# Designing a minibinder against a DUF503 family protein

## The site and the starting interface

A surface that mixes aromatic rings with polar side chains and open backbone poses a double problem: a binder has to cover the rings while replacing the hydrogen bonds that nearby polar groups made with water. The target here, a DUF503 family protein from a Deltaproteobacteria bacterium, presented such a site to an 81-residue minibinder. All structures and changes in binding were computed, and none was measured experimentally.

Target sequence: MWVAAGKIILDFYGNQNIKEKRHQMAALLADVHKEFNASAVEVADFDDLERCVIGLALAAGTEQGARSAMKRLLEHIDSNAFARVMVEDTDVFGYD

Starting binder: GSDPPKYRIRIYVYRDDEGDDANMVLLFEAVKPDLPAAARFQKQKFRENDFLKGRMVKVIVNEIKPDGTEEQVVNAKFRVQ

Structure prediction before any mutation:
Amino acid sequence: MWVAAGKIILDFYGNQNIKEKRHQMAALLADVHKEFNASAVEVADFDDLERCVIGLALAAGTEQGARSAMKRLLEHIDSNAFARVMVEDTDVFGYD
Amino acid sequence: GSDPPKYRIRIYVYRDDEGDDANMVLLFEAVKPDLPAAARFQKQKFRENDFLKGRMVKVIVNEIKPDGTEEQVVNAKFRVQ
Repeated sequence: MWVAAGKIILDFYGNQNIKEKRHQMAALLADVHKEFNASAVEVADFDDLERCVIGLALAAGTEQGARSAMKRLLEHIDSNAFARVMVEDTDVFGYD
Repeated sequence: GSDPPKYRIRIYVYRDDEGDDANMVLLFEAVKPDLPAAARFQKQKFRENDFLKGRMVKVIVNEIKPDGTEEQVVNAKFRVQ
């Protein structure tokens, strides 16, 4: 079994209030859950209107499967949110 | 799909370089079924319209509630990369 994990920073381009950020974040996280069967959660910068830090995790049967799924997930987020991926830090882990 | 459209996206360009709201002009408007679809619309419009590169823009998205009322969920002002 392999697990891909990631921490990404999103830039939300000057949102004006926290309700808008919460709505956008809720929609993004729901979309990731639905489309990728992956865990996605906000982990830092909760009070920042223009930025958030998201933790991502998914499981796969092979190392290459985990790497490929994480790559597709990051590309999906970058294309489907009112934000851009500024920073990404990902790795994969094997478990016996 | 068959569900009513839920989100109205409006994309404005500013006539000035500083982005004074008195100088913005509506360029594109659409109604989309969800926020990911609205985001794809925005990113497609920027890819298709090279004249926007380097321009100040405003993107406003409203959620259209089942009762027909609207709530703003995106209000972003930025320079197109």

Target F82, a loop residue, was initially surrounded by binder I9 (strand 1), A38, A39 and Q42 (helix 1), V59 and V61 (strand 3), and V74 (strand 4). Strand 4 also ran past target Y13, Q16, E20, H23 and Q24. Each step applied one or more swaps to the parent sequence, meaning the best binder so far, and was compared with it.

## Helix 1 and the strands

Step 1, P36→Q + A76→Q + Q81→E, was predicted to be beneficial and became the parent sequence. In helix 1, Q36 kept proline's contacts with target D31 and N80 and added a hydrogen bond to the backbone of target A27, which binder L35 stopped packing against. Where A76 had only rested on target Y13, Q76 also met G14 and hydrogen-bonded to the backbone of Y13 and F82. Binder loop position 81 lost a faint contact with target R84. Pairing amides with target backbone plausibly helped, although no swap was tested alone.

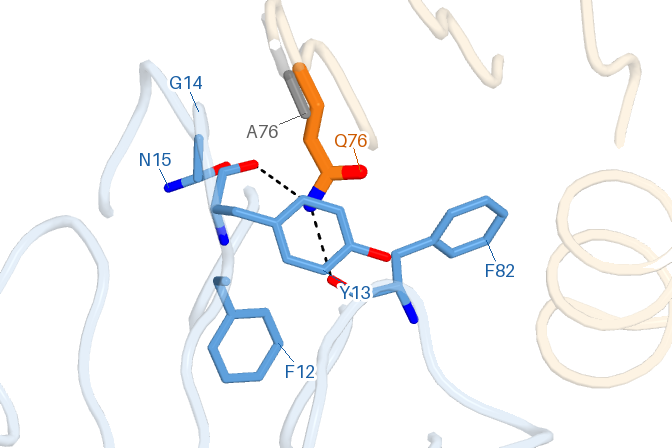
A76→Q beside target F12, Y13, G14, N15 and F82, with the old side chain gray, the new one orange and target residues blue. Throughout, dashed lines are the polar contacts of just the one model drawn; the description keeps to bonds found in a majority of the models.

Step 2, A39→M + R40→T + V59→F, was expected to reduce affinity sharply and was discarded. In the parent, A39 lay against target N80, A81 and F82, R40 hydrogen-bonded to target N80, and V59 touched the F82 ring. The variant could not be placed reliably, so crowding by the larger side chains and loss of arginine's reach remained conjectures.

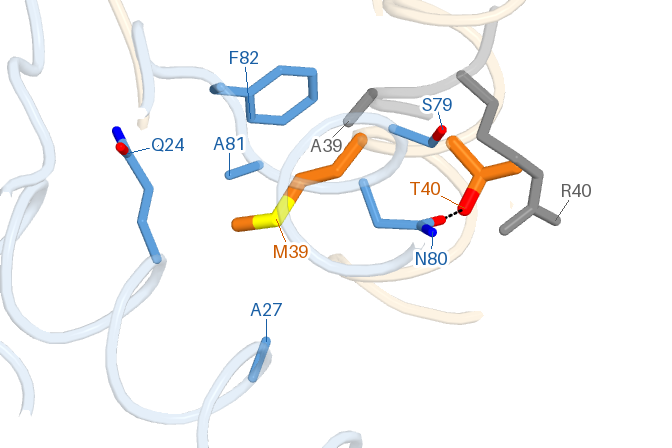
A39→M + R40→T with target Q24, A27 and S79 through F82.

Step 3 combined L35→I + V61→L + V74→F and was predicted to be strongly deleterious. Both valines had contacted target F82, with V74 also meeting target Q24, while L35 in helix 1 only grazed the site. No dependable binding geometry emerged. The swaps preserved hydrophobicity, which suggested a problem of size or shape.

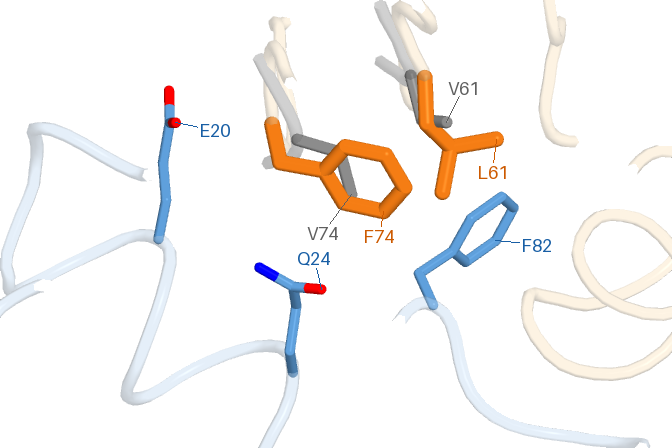
V74→F + V61→L near target E20, Q24 and F82.

In step 4, A38→Y + Q72→K was predicted to diminish binding severely. A38 had sat against target F82, and Q72 in strand 4 had hydrogen-bonded to target E20. Lysine could in principle pair with that glutamate, but the modelled complex was too uncertain to tell. Tyrosine may have been too large for the space that alanine occupied.

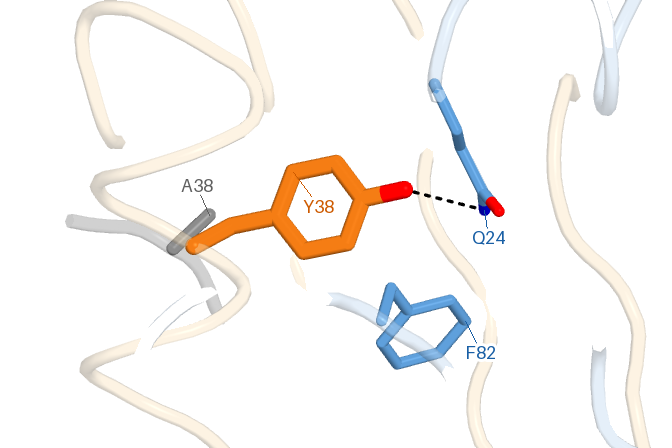
A38→Y beside target Q24 and F82.

Step 5, Q36→N + N75→D + K77→R, was expected to reduce affinity and was not kept. The shorter N36 bonded to the target backbone at N80 instead of A27, and binder L35 gained packing against the target. On strand 4, N75 and K77 had formed main-chain pairings with target Q16 and G14. D75 retained a different hydrogen bond to Q16 but lost one to target E20, and R77 merely brushed target Y13. Weakened backbone pairing was a plausible cause.

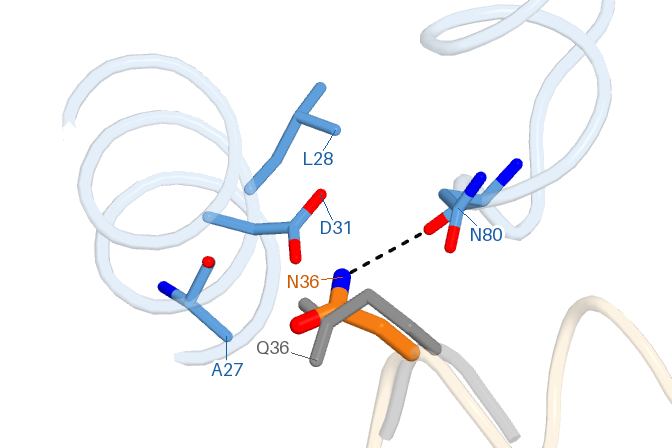
Q36→N among target A27, L28, D31 and N80.

For step 6, the single swap A38→M, the prediction was strongly deleterious. Methionine contacted target F82 as alanine had, so the contacts alone did not explain the loss. Together with the tyrosine variant in step 4, the result suggested that this helix position had little room for a larger side chain.

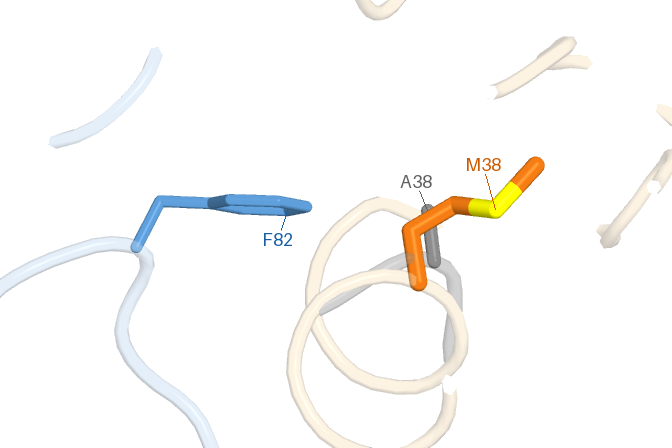
A38→M next to target F82.

## The aromatic contacts and their surroundings

Step 7, D34→S + F78→Y, was predicted to boost binding, and both swaps were carried forward. Binder loop position 34 had no lasting target contact in either form, and the ring at position 78 of strand 4 lay against target Y13 before and after. The contacts left the gain unexplained. A hydroxyl may have suited a partly exposed ring, or removing a negative charge just before helix 1 may have helped.

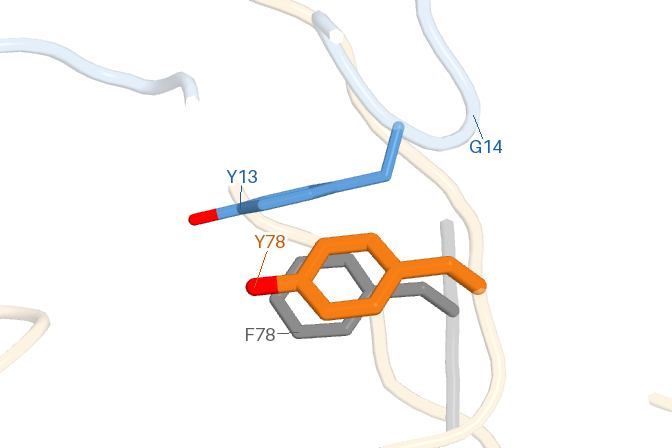
F78→Y beside target Y13 and G14.

Step 8 introduced I9→W + A39→W + V73→H, which was expected to reduce affinity greatly. I9 and A39 had bordered target F82, while V73 in strand 4 had touched target H23 and bonded through its backbone to Q24. The variant had no trustworthy placement. Two tryptophans probably overfilled the space around F82, although the histidine could also have contributed.

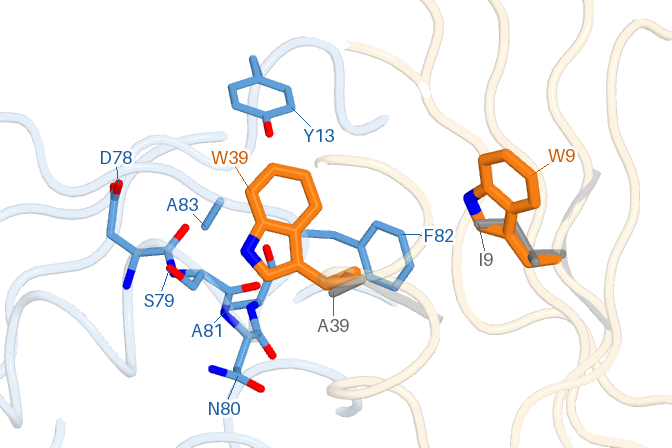
A39→W + I9→W, with the variant laid onto the earlier design's pose, near target Y13 and D78 through A83.

Step 9, N62→F, was predicted to be neutral, and the parent sequence stood. Although it adjoined binder V61 on strand 3, position 62 did not engage the target as either residue. Neighboring side chains on a strand generally point in opposite directions, which may explain why a ring was tolerated here.

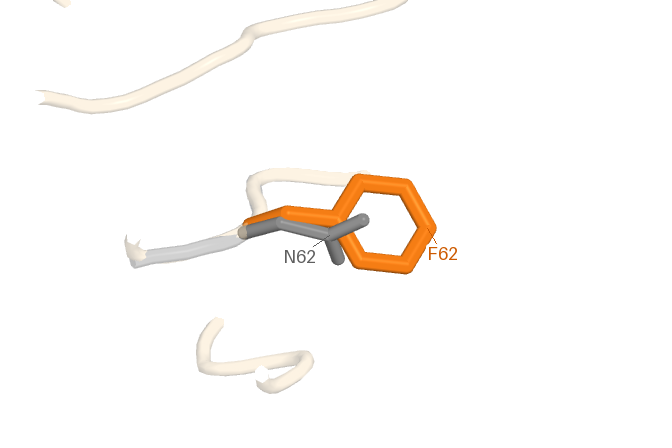
N62→F, with no target residue close enough to be drawn.

In step 10, Q72→L + V74→I was predicted to diminish binding markedly. Leucine could not reproduce glutamine's hydrogen bond to target E20 and scarcely reached it, whereas I74 kept valine's contacts with target Q24 and F82. Binder Q76 gained contact with F82, but Q36 left target D31, and the backbone bonds from binder V73 and N75 to target Q24 and Q16 disappeared. Either swap might have loosened strand 4.

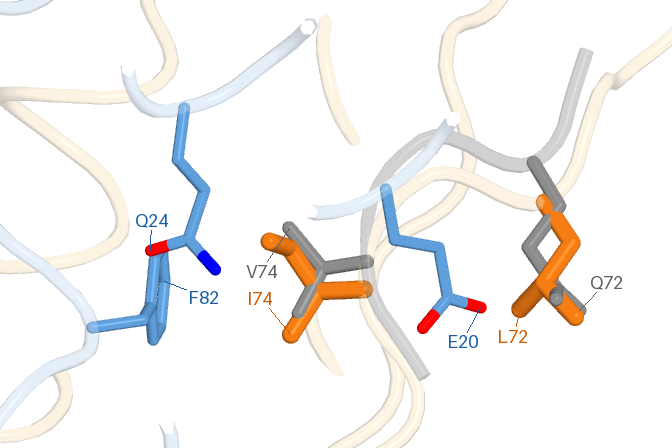
V74→I + Q72→L with target E20, Q24 and F82.

Step 11, E81→R, was expected to leave affinity essentially unchanged and was not adopted. In the parent sequence at this stage, binder E81 formed a salt bridge with target R84, whereas arginine made no persistent contact. The tolerance of charge reversal implied that this pair, at the binder's C terminus and probably exposed to water, contributed little.

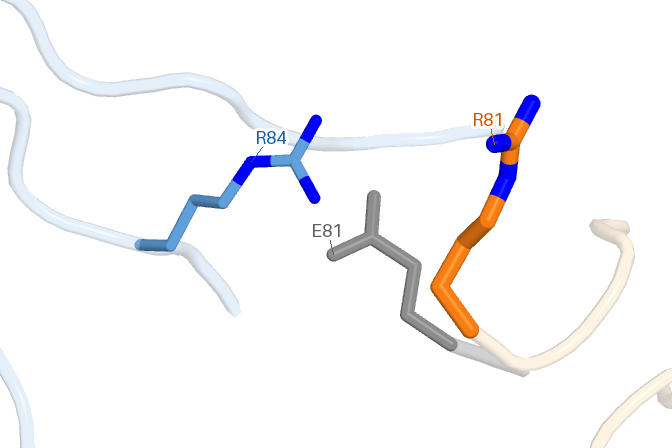
E81→R near target R84.

Step 12, V61→A, was expected to enhance affinity and entered the parent sequence. Valine had pressed on target F82 from strand 3, whereas alanine only skimmed it. Meanwhile, binder Q76 recovered its hydrogen bond to the backbone of target Y13, which had lapsed since step 1. Trimming the side chain may have let the ring and the nearby loop settle more comfortably against the binder.

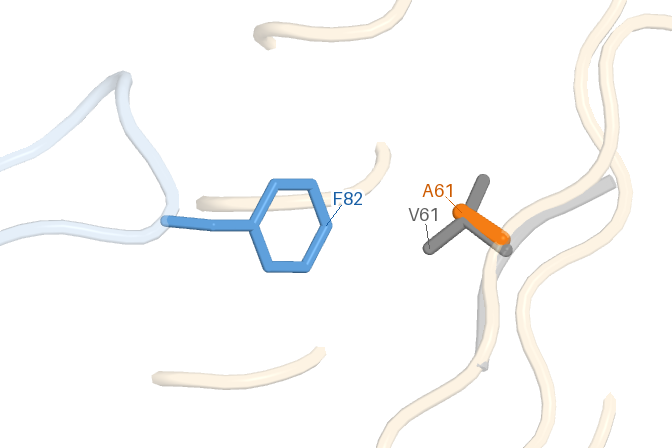
V61→A beside target F82.

Step 13, Q42→M, was predicted to be deleterious. Both side chains contacted target F82 from helix 1, and the differences appeared along strand 4. Binder Q76 exchanged its bond to the target Y13 backbone for one to N15, while Q72 and N75 lost packing against target E20 and Q16. Glutamine's polar tip may have supported the local arrangement in a way that methionine could not.

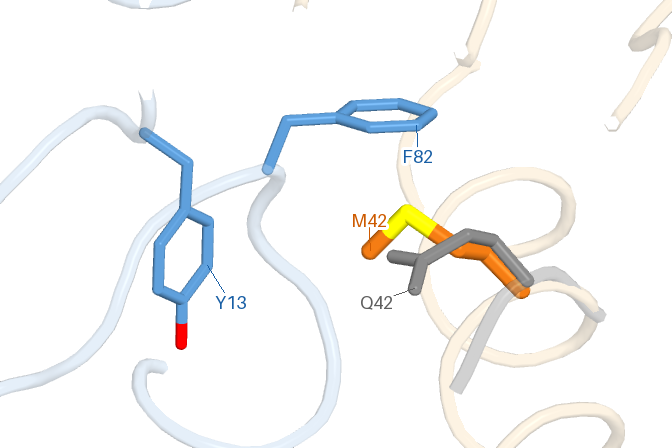
Q42→M with target Y13 and F82.

## The polar contacts and the periphery

With Y7→R + A39→G + R40→L, step 14 was predicted to diminish binding drastically. Y7 in strand 1, initially bonded to target H23, had no stable contact by then, but A39 and R40 still met the target loop around N80. The variant's position on the target was unresolved. Glycine removes a packing methyl group and tends to destabilize helices, and leucine's side chain cannot hydrogen-bond, so several causes were possible.

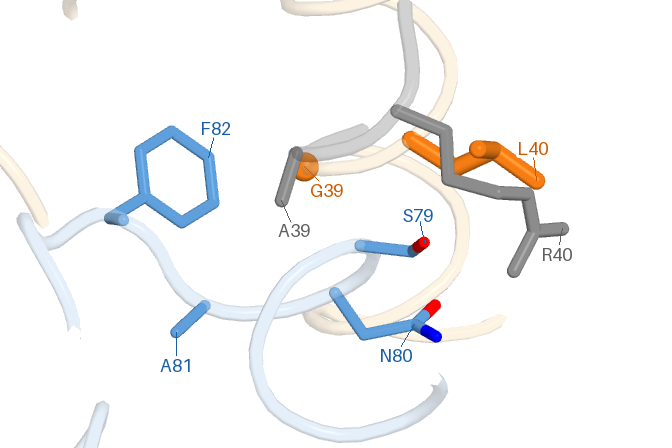
A39→G + R40→L near target S79, N80, A81 and F82.

Step 15, R40→Y + Q72→K + Q76→K, was expected to reduce affinity. Y40 rested on target S79 in place of arginine's bond to N80, and K72 hardly met target E20 despite its complementary charge. K76 preserved glutamine's interactions, adding a bond to the target F12 backbone and packing against F82. Elsewhere, binder Q42 left that ring and L35 reached target A27. The richer contacts at position 76 apparently did not offset the losses.

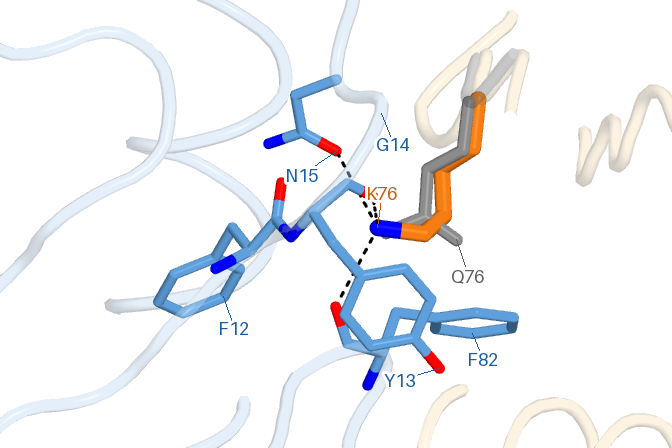
Q76→K among target F12, Y13, G14, N15 and F82.

For step 16, R15→A, the predicted effect was neutral, and arginine was retained. This binder loop position made no sustained contact with the target before or after, consistent with its length and charge mattering little to the interface.

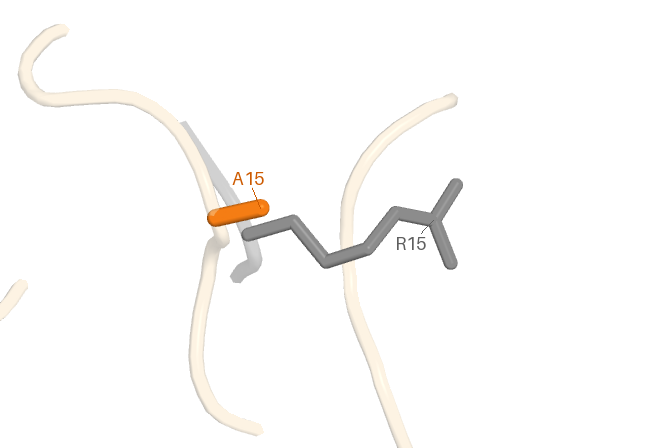
R15→A, with no target residue near enough to appear.

Step 17, N62→H, was expected to have little effect on affinity, leaving the parent sequence in place. Like asparagine and phenylalanine before it, histidine found no steady partner on the target, supporting the view that this strand 3 side chain lay outside the interface.

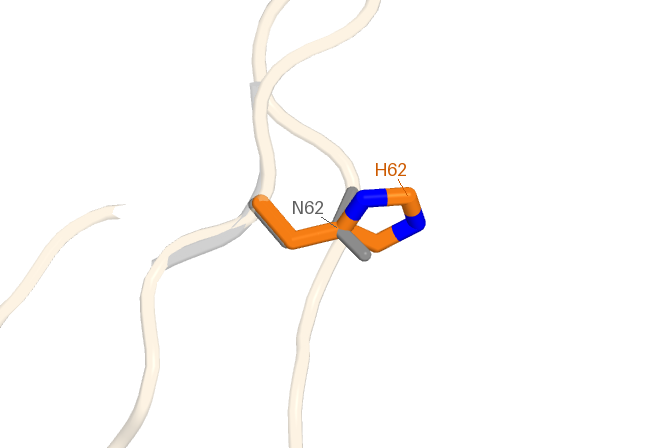
N62→H, with no target residue within drawing range.

Step 18, K43→Y, was predicted to be highly deleterious. From helix 1, lysine had touched target S79 and hydrogen-bonded to the backbone of D78, A81 and A83. Tyrosine lay against target Y13 instead, and the binder shifted, losing the R40 bond to target N80, Q72 packing on target E20 and the N75 backbone pairing with target Q16. An ammonium group suits clustered carbonyls at the end of a helix, so lysine probably helped fix the binder's orientation.

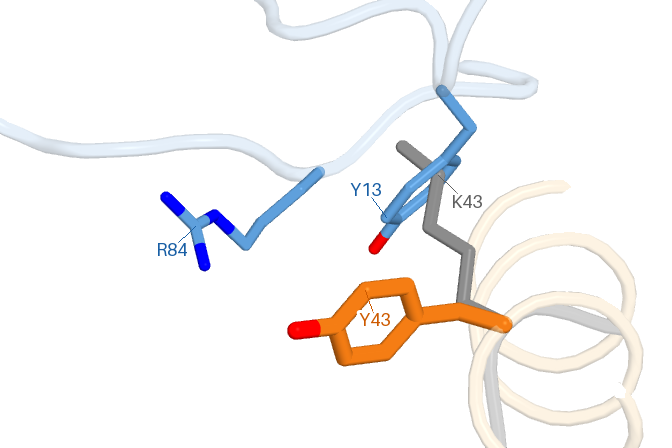
K43→Y, with the old binder laid onto the new pose, near target Y13 and R84.

## The whole interface

The best design arose in step 12 and carried D34→S + P36→Q + V61→A + A76→Q + F78→Y + Q81→E. It was predicted to bind far better than the starting design, and its interface was modelled with confidence.

Final binder: GSDPPKYRIRIYVYRDDEGDDANMVLLFEAVKPSLQAAARFQKQKFRENDFLKGRMVKVIANEIKPDGTEEQVVNQKYRVE

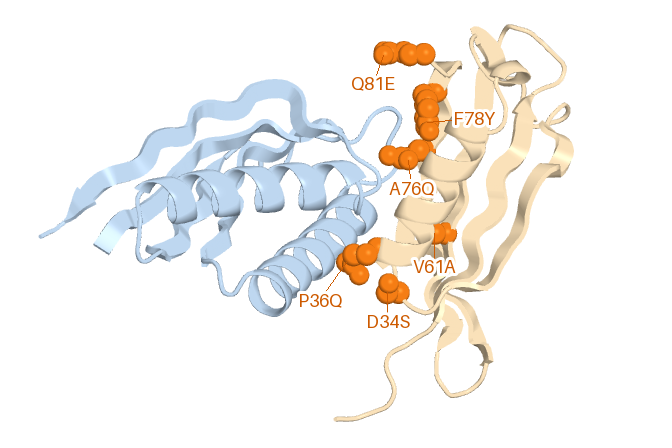
The whole final complex, with the target pale blue, the binder pale orange and side chains that differ from the start as orange spheres.

The predictions favored a close but uncrowded pocket for target F82, lined by binder I9, L35, A38, A39, Q42, V59 and V74. Single swaps supported alanine over methionine at 38, glutamine over methionine at 42, and alanine over valine at nearby 61. Alanine also appeared preferable at 39, although the evidence came only from combined swaps.

Around that pocket, they favored polar groups able to reach the target backbone, most clearly binder K43, along with Q76 and the main chain of N75 and K77. The best design also kept R40 on target N80, Q72 on target E20, Q36 beside target D31 and an aromatic residue at 78 against target Y13. Binder positions 15, 62 and 81 tolerated the swaps tried. The changes to avoid, according to the predictions, were adding bulk around target F82, trading the hydrogen-bonding side chains at 40, 43 and 72 for hydrophobic or aromatic ones, and disturbing the backbone pairing of strand 4.